The target is a PIN domain-containing protein.

Target sequence: MIHSVRFICVLDTNVIYPIEIRDLLFWFAHYDLYTPKWSEHIFDEWAEVMKRKGVSEEEISKRLAKANKAFPDAFVSNYSGLISGLELPDKNDRHVLAAAIKTNANVIVTNNIKDFPKAYLSSFGLSAKTADDFLTDIIDLNPEEAIKAFKEMVLYRRNPDLDEFEVLDILRKRGLKDTADFLHSQL

Starting minibinder: QSPEEEAADRLAYQQETLANKLEDVMEEAGLIGTEEYKEQMDLLYKNFVENLSDEDRELFESVYGVYEQ

Here is the predicted structure of the unmutated complex.
């Protein structure tokens, strides 16, 4: 059977730095449920978040390198020339949109939806979705593979030793309520 | 993000950093995915939580729940 749909998605920093959201997004990407994209600027923002959380520069460097090694086609470059022509409510979000345009993305995954006006994004063939809405859409499209990815995440989680339902409770608390409820219904 | 969520995220990043260091050691030893790996990760988590101040432990557990082995 031919895989018929694969979203190309730029992941905004605010869906990467929350550990639980990042883990599920990365496990879904590992199962080829969508194609993740990010840029140097997005990773620089993530590095600054990690620094404020007390992570050493050595560990930050390892973390960023591991992500790029796991997803070698995710890195977007040569988008900075687009930034000055873009108009968003927050000028500091323009790099995300520029990267999405450069890589021909379908979706920007972000928890700051209001910073990416729908009509303006539609003019570039883009939409913005929260992590929760995006993940529910992915599960709905490919429920069997999404469940496999979730179960593998639970199996290989490093700590604590939690069962699937305990992990779902954490996801609900960390901003993935609809995703967790949907996964629960499939168990 | 609320101030409680930000503080809990700081604690979670600290715990994840310790887990990443342990994972590096276990990977070099060829032990990823073994029962020893899981036991060491559970022990690391337990020690992290037990060494938090009472205030930090209450905050961390309010977000992540209390998990006993």

Every structure and outcome here is computed by a model, and none is measured in an experiment.

The first candidate, Gln15→Phe/Val63→Phe, is strongly disfavored by the calculation against the starting binder, which remains the baseline. Binder Gln15, on helix 1, has no steady partner, while Val63, on helix 3, rests against target Arg174. The model cannot place the altered binder reliably. A ring may crowd that arginine, but the two changes cannot be judged separately.

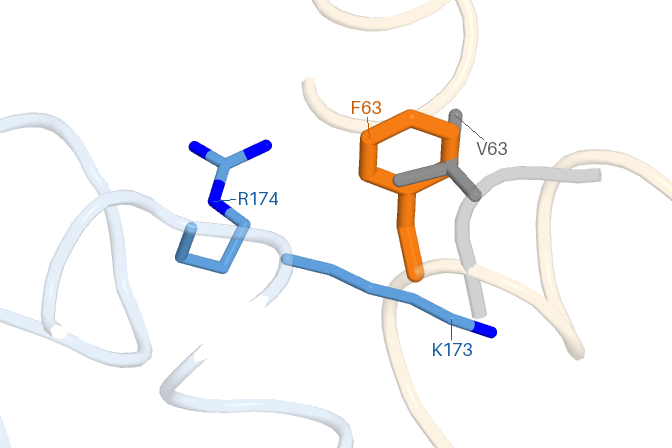
Val63→Phe beside target Lys173 and Arg174, with the old side chain gray, the new one orange and target residues blue. Each close-up shows one of several predicted models, with close polar atoms joined by dashes; the text follows the consensus of the predictions, so the two can differ.

Glu6→Met, on helix 1, is predicted to diminish binding. The glutamate only grazes target Lys53, yet with methionine the binding mode becomes uncertain. A negative charge near that lysine may matter even without close contact.

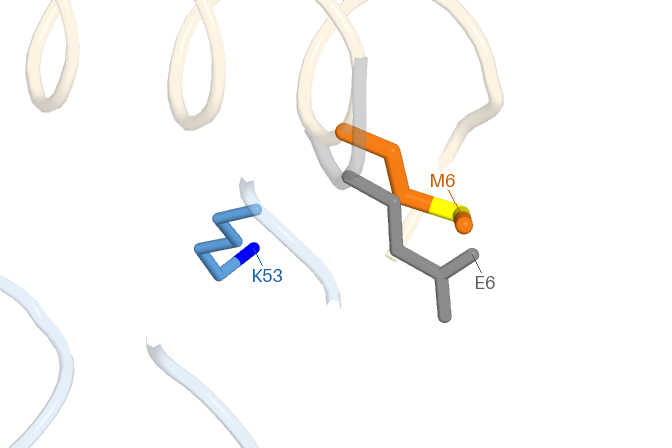
Glu6→Met next to target Lys53.

With Arg10→Glu/Asn20→Lys, the design is far less likely to bind, by the model. On helix 1 of the baseline, Arg10 lies against target Lys53 and Asn20 hydrogen-bonds to target Arg158. The candidate has no dependable placement. A lysine facing Arg158 could be repelled, although the charge reversal at position 10 may also contribute.

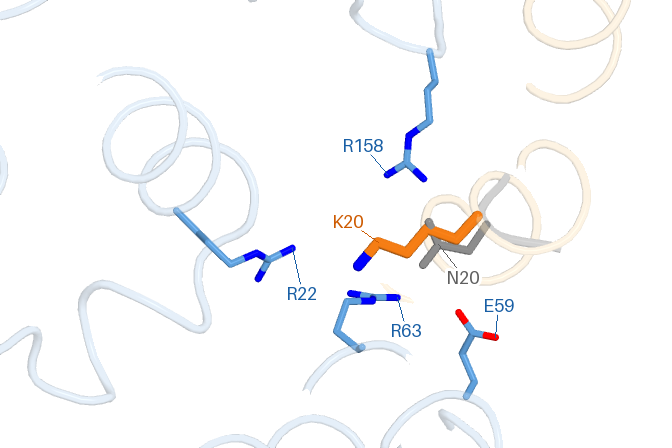
Asn20→Lys overlaid on the baseline pose, with target Arg22, Glu59, Arg63 and Arg158.

Tyr13→Arg/Val63→Thr is heavily disfavored by the calculation. Binder Tyr13, on helix 1, nestles among target Tyr17, Ile19, Met50, Lys53 and Val55, and hydrogen-bonds to target Arg22, Trp46 and the Tyr17 backbone. A flexible cation probably suits this partly greasy, partly basic pocket poorly. Threonine also adds polarity where valine meets target Arg174, and no trustworthy complex emerges to distinguish the effects.

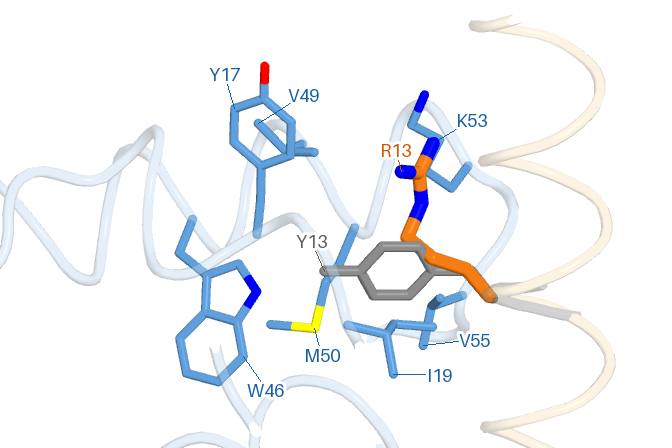
Tyr13→Arg overlaid on the baseline pose, among target Tyr17, Ile19, Trp46, Met50 and Lys53.

The pair Asp9→Leu/Arg10→Tyr is predicted to diminish binding sharply. Leucine cannot keep the salt bridge from binder Asp9 to target Arg174, and tyrosine puts a rigid ring where the binder's arginine leans on target Lys53. The lost bridge is a plausible cause, but the changes come together and the resulting geometry is uncertain.

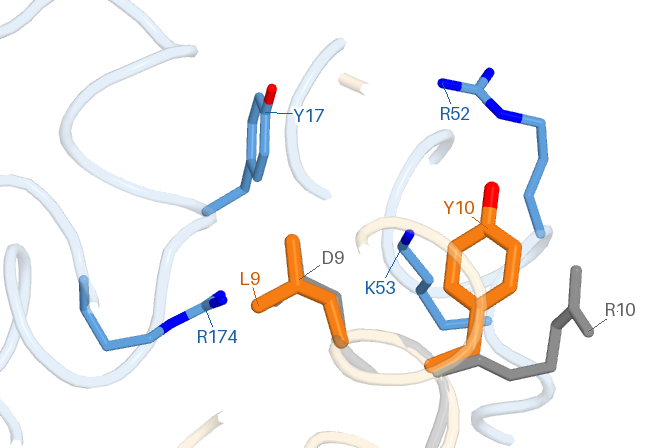
Asp9→Leu/Arg10→Tyr overlaid on the baseline pose, with target Tyr17, Arg52, Lys53 and Arg174.

Glu5→Asp/Met26→Leu, both on helix 1, is favored by the calculation and becomes the baseline. Binder Glu5 hardly reaches target Arg174, whereas Asp5 forms a salt bridge with it. Position 26 has no steady target contact before or after.

Elsewhere, binder Gln1 gains a hydrogen bond to target Tyr17, binder Tyr37 meets target Arg158, and binder Asp9 comes near the like-charged target Glu20. Salt bridges from binder Glu16 to target Arg158 and from binder Asp24 to target Lys66 disappear. The shorter acid may present its charge better, though a contribution from Leu26 cannot be excluded.

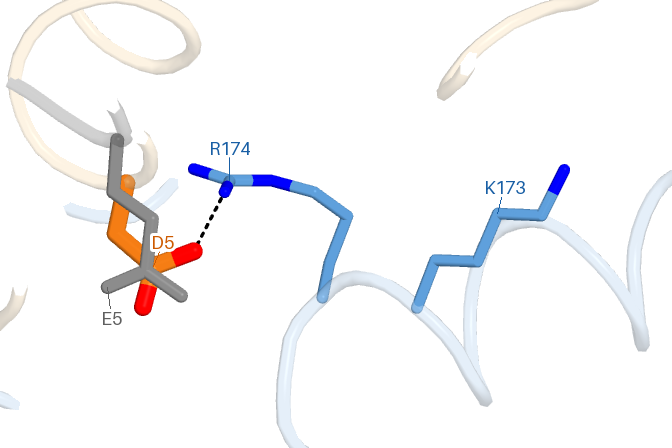
Glu5→Asp near target Lys173 and Arg174.

Asp24→Asn leaves predicted binding about the same and is not kept. On helix 1, the salt bridge to target Lys62 fades to a glancing contact from the neutral amide. That charge pair seems to contribute little.

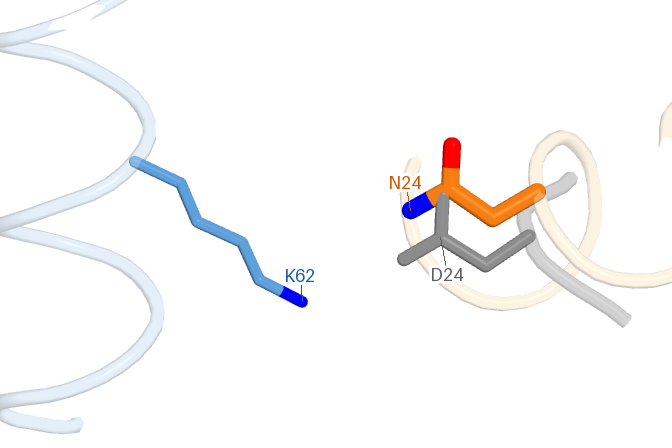
Asp24→Asn beside target Lys62.

Asp5→His makes the design much less likely to bind, by the model. Histidine is bulkier and mostly neutral, so it cannot replace the salt bridge to target Arg174, and the binder finds no convincing position. This supports a preference for an acid here.

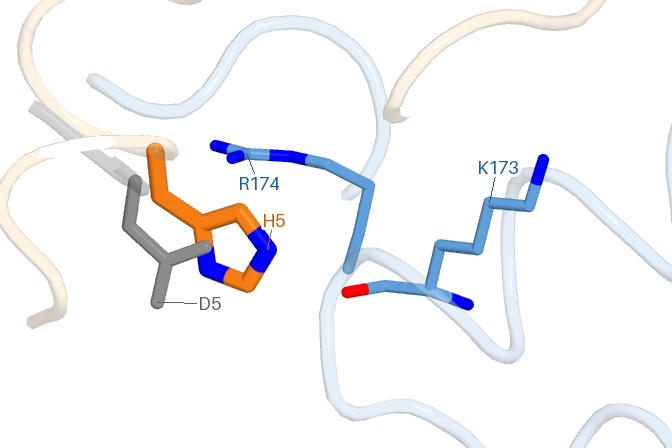
Asp5→His with target Lys173 and Arg174.

For Tyr13→Trp, the prediction is a large drop in binding. The tyrosine holds its pocket contacts and hydrogen bonds in the baseline, where it also touches target Arg63. Tryptophan is aromatic too, but it is larger, lacks the hydroxyl and yields no reliable complex. The pocket apparently needs tyrosine's shape or hydrogen bonding as well as a ring.

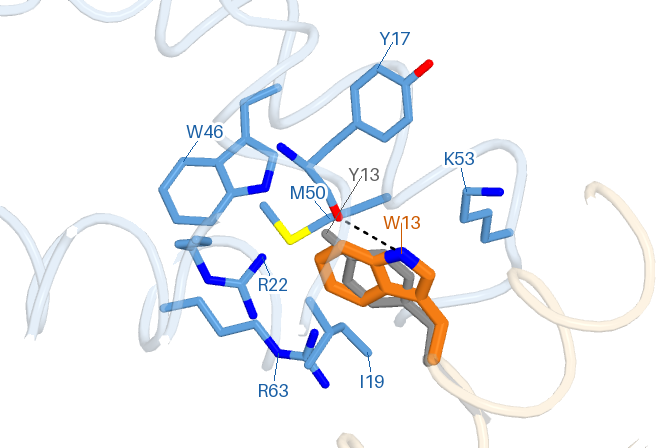
Tyr13→Trp among target Tyr17, Ile19, Arg22, Trp46, Met50, Lys53 and Arg63.

Glu16→Tyr is strongly disfavored by the calculation. This helix 1 glutamate touches target Ile19 and forms salt bridges with target Arg22 and Arg63, while sitting near the target's negative Asp23. With tyrosine, the model leaves the docking unresolved. The charge is gone, and the ring may simply be too large for the space by the arginines.

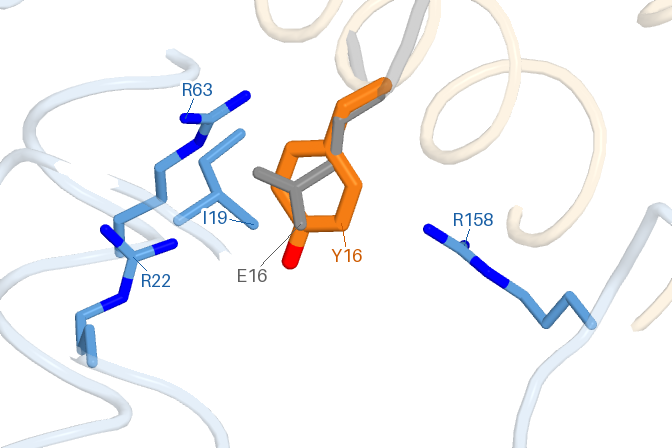
Glu16→Tyr overlaid on the baseline pose, with target Ile19, Arg22, Arg63 and Arg158.

Glu6→Ile is predicted to diminish binding greatly. Binder Glu6 now has a backbone hydrogen bond with target Lys53, which isoleucine merely brushes. The binder's Gln1 and Tyr37 lose their target contacts, although its Met41 meets target Arg158 and its Asp9 is no longer close to target Glu20. Both hydrophobic replacements at position 6 fare poorly, suggesting that an acid suits the nearby lysine.

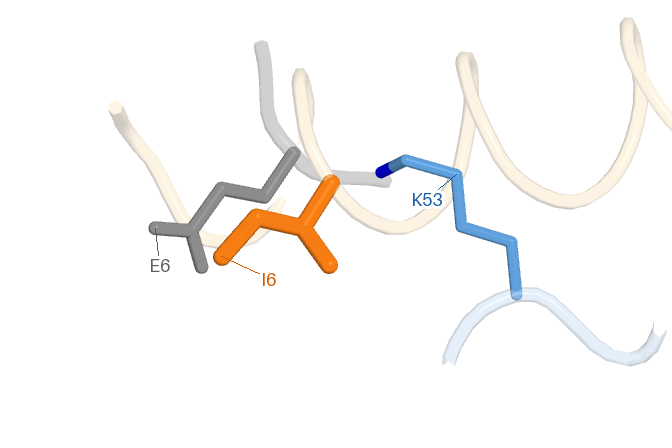
Glu6→Ile next to target Lys53.

On helix 2, Tyr45→Asp is disfavored by the calculation. The ring lies on Asn159 and Pro160 in a target loop, whereas aspartate forms a salt bridge with target Arg158. Binder Asn20, Glu23 and Tyr37 all lose their contacts with that arginine. The new bridge appears to compete with existing interactions while giving up the ring's packing.

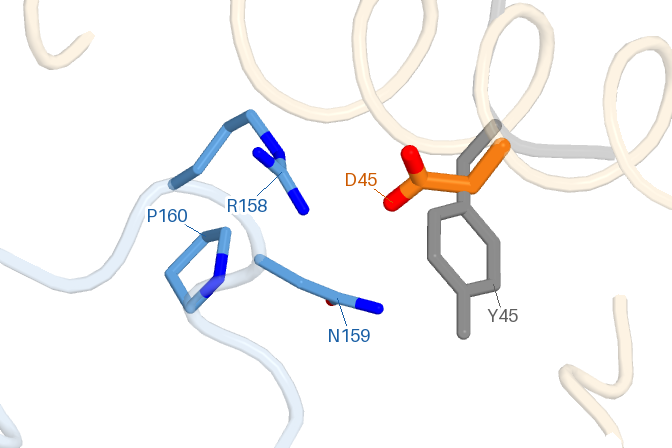
Tyr45→Asp beside target Arg158, Asn159 and Pro160.

Glu23→Asp is predicted to boost binding and joins the baseline. Shortening this helix 1 side chain keeps its charge but trades a salt bridge with target Arg158 for a marginal touch. The contacts do not explain the gain.

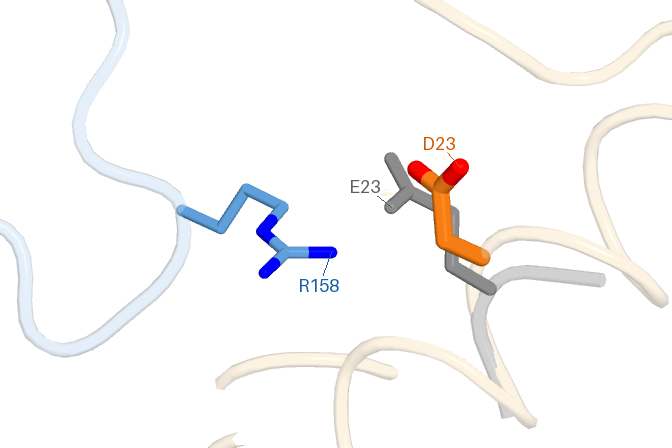
Glu23→Asp near target Arg158.

With Asp42→Asn, the design is about as likely to bind as before, by the model, so the baseline stands. The helix 2 aspartate skims target Asn159 and Asp161, while asparagine hydrogen-bonds to the Asp161 backbone. Binder Tyr67 gains contact with target Leu162, but binder Met41 loses its packing and backbone hydrogen bond with target Asn159. These shifts may cancel.

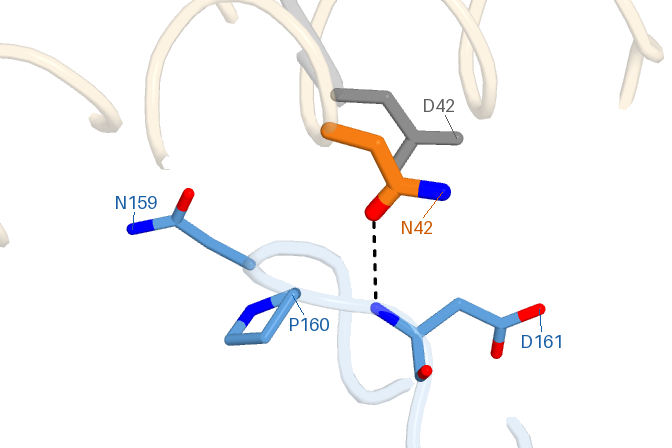
Asp42→Asn with target Asn159, Pro160 and Asp161.

Tyr67→His, in the binder's C-terminal loop, is disfavored by the calculation. Tyrosine rests on target Pro160, while histidine keeps no lasting contact. Aromatic rings often stack well on proline, and the smaller, more polar imidazole probably covers it less effectively.

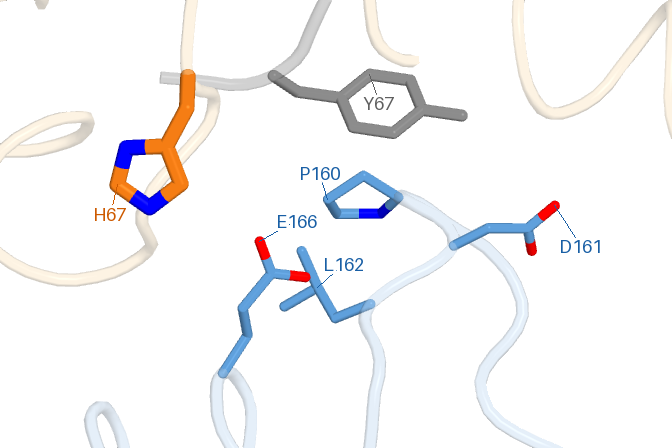
Tyr67→His near target Pro160, Asp161, Leu162 and Glu166.

Asp9→Ser leaves the design far less likely to bind, by the model. Serine removes the like-charge pairing with target Glu20 and hydrogen-bonds to target Lys53, but gives up the salt bridge to target Arg174. Binder Glu6 and Arg10 gain contacts with that lysine, and binder Asp24 pairs with target Lys66. Meanwhile, binder Met41 and Tyr64 lose packing against target Asn159 and Ile170, respectively. Together with the earlier leucine candidate, this suggests that the bridge to Arg174 is hard to replace.

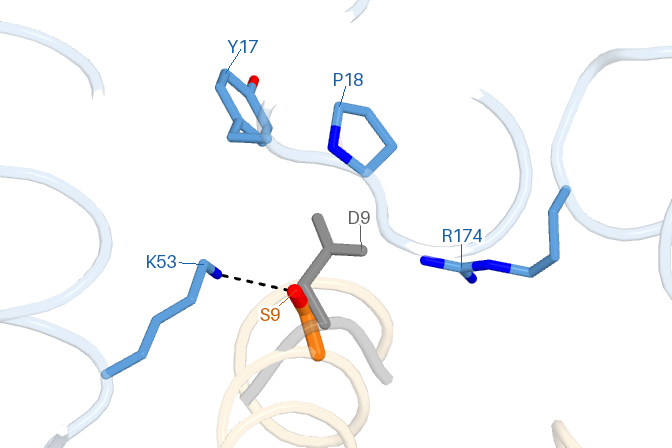
Asp9→Ser among target Tyr17, Pro18, Lys53 and Arg174.

Glu16→Ser is favored by the calculation and is carried forward. A hydrogen bond to target Arg63 replaces the salt bridges to target Arg22 and Arg63 and the contact with target Ile19. The like-charge pairing with target Asp23 also goes. Since tyrosine removes the same charge and fares badly, the benefit probably depends on a small side chain, perhaps helped by the relief of repulsion.

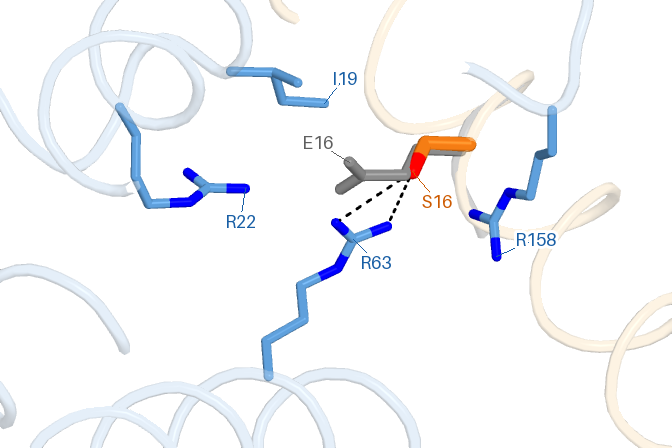
Glu16→Ser with target Ile19, Arg22, Arg63 and Arg158.

The best design overall carries Glu5→Asp/Glu16→Ser/Glu23→Asp/Met26→Leu. By the model, it is far more likely to bind than the starting binder, and its interface is predicted with confidence.

Final sequence: QSPEDEAADRLAYQQSTLANKLDDVLEEAGLIGTEEYKEQMDLLYKNFVENLSDEDRELFESVYGVYEQ

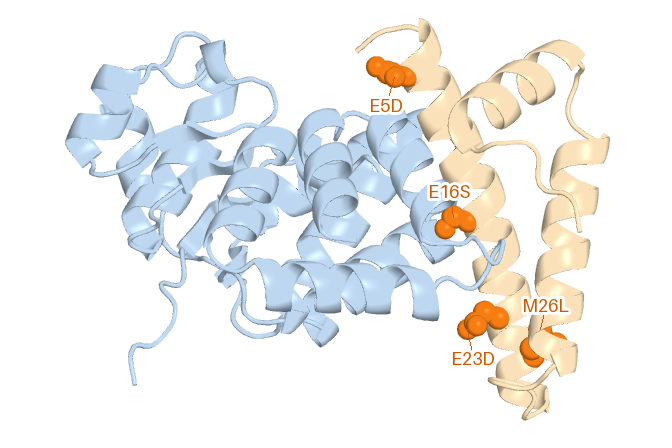
The whole final complex, with the target pale blue, the binder pale orange and side chains that differ from the start as orange spheres.

The predictions favor a binder whose helix 1 sets Tyr13 into the target pocket formed by Tyr17, Ile19, Met50 and Val55, with hydrogen bonds to target Arg22 and Trp46. Earlier on that helix they favor acids: Asp5 and Asp9 paired with target Arg174, and Glu6, which forms a salt bridge with target Lys53 in the final complex. Binder position 16 does best with small, polar serine facing target Arg63, and position 23 with the shorter acid. Binder Asn20 hydrogen-bonds to target Glu59 and Arg158, though it is never changed alone.

Beyond helix 1, the model prefers tyrosines at binder positions 45 and 67 against target Pro160. Binder Val63 and Tyr64 extend the interface to target Arg174, Glu20 and Ile170, but their separate contributions are untested. Binder positions 24 and 42 accept either aspartate or asparagine.

The predictions argue against replacing binder Tyr13, even with tryptophan, removing the acids at positions 5, 6 or 9, putting a bulky ring at 16, or trading the tyrosines at 45 and 67 for smaller polar residues. A salt bridge alone is a poor guide on this target: those to Arg174 appear important, while those from binder positions 16, 23 and 24 can be given up at no predicted cost.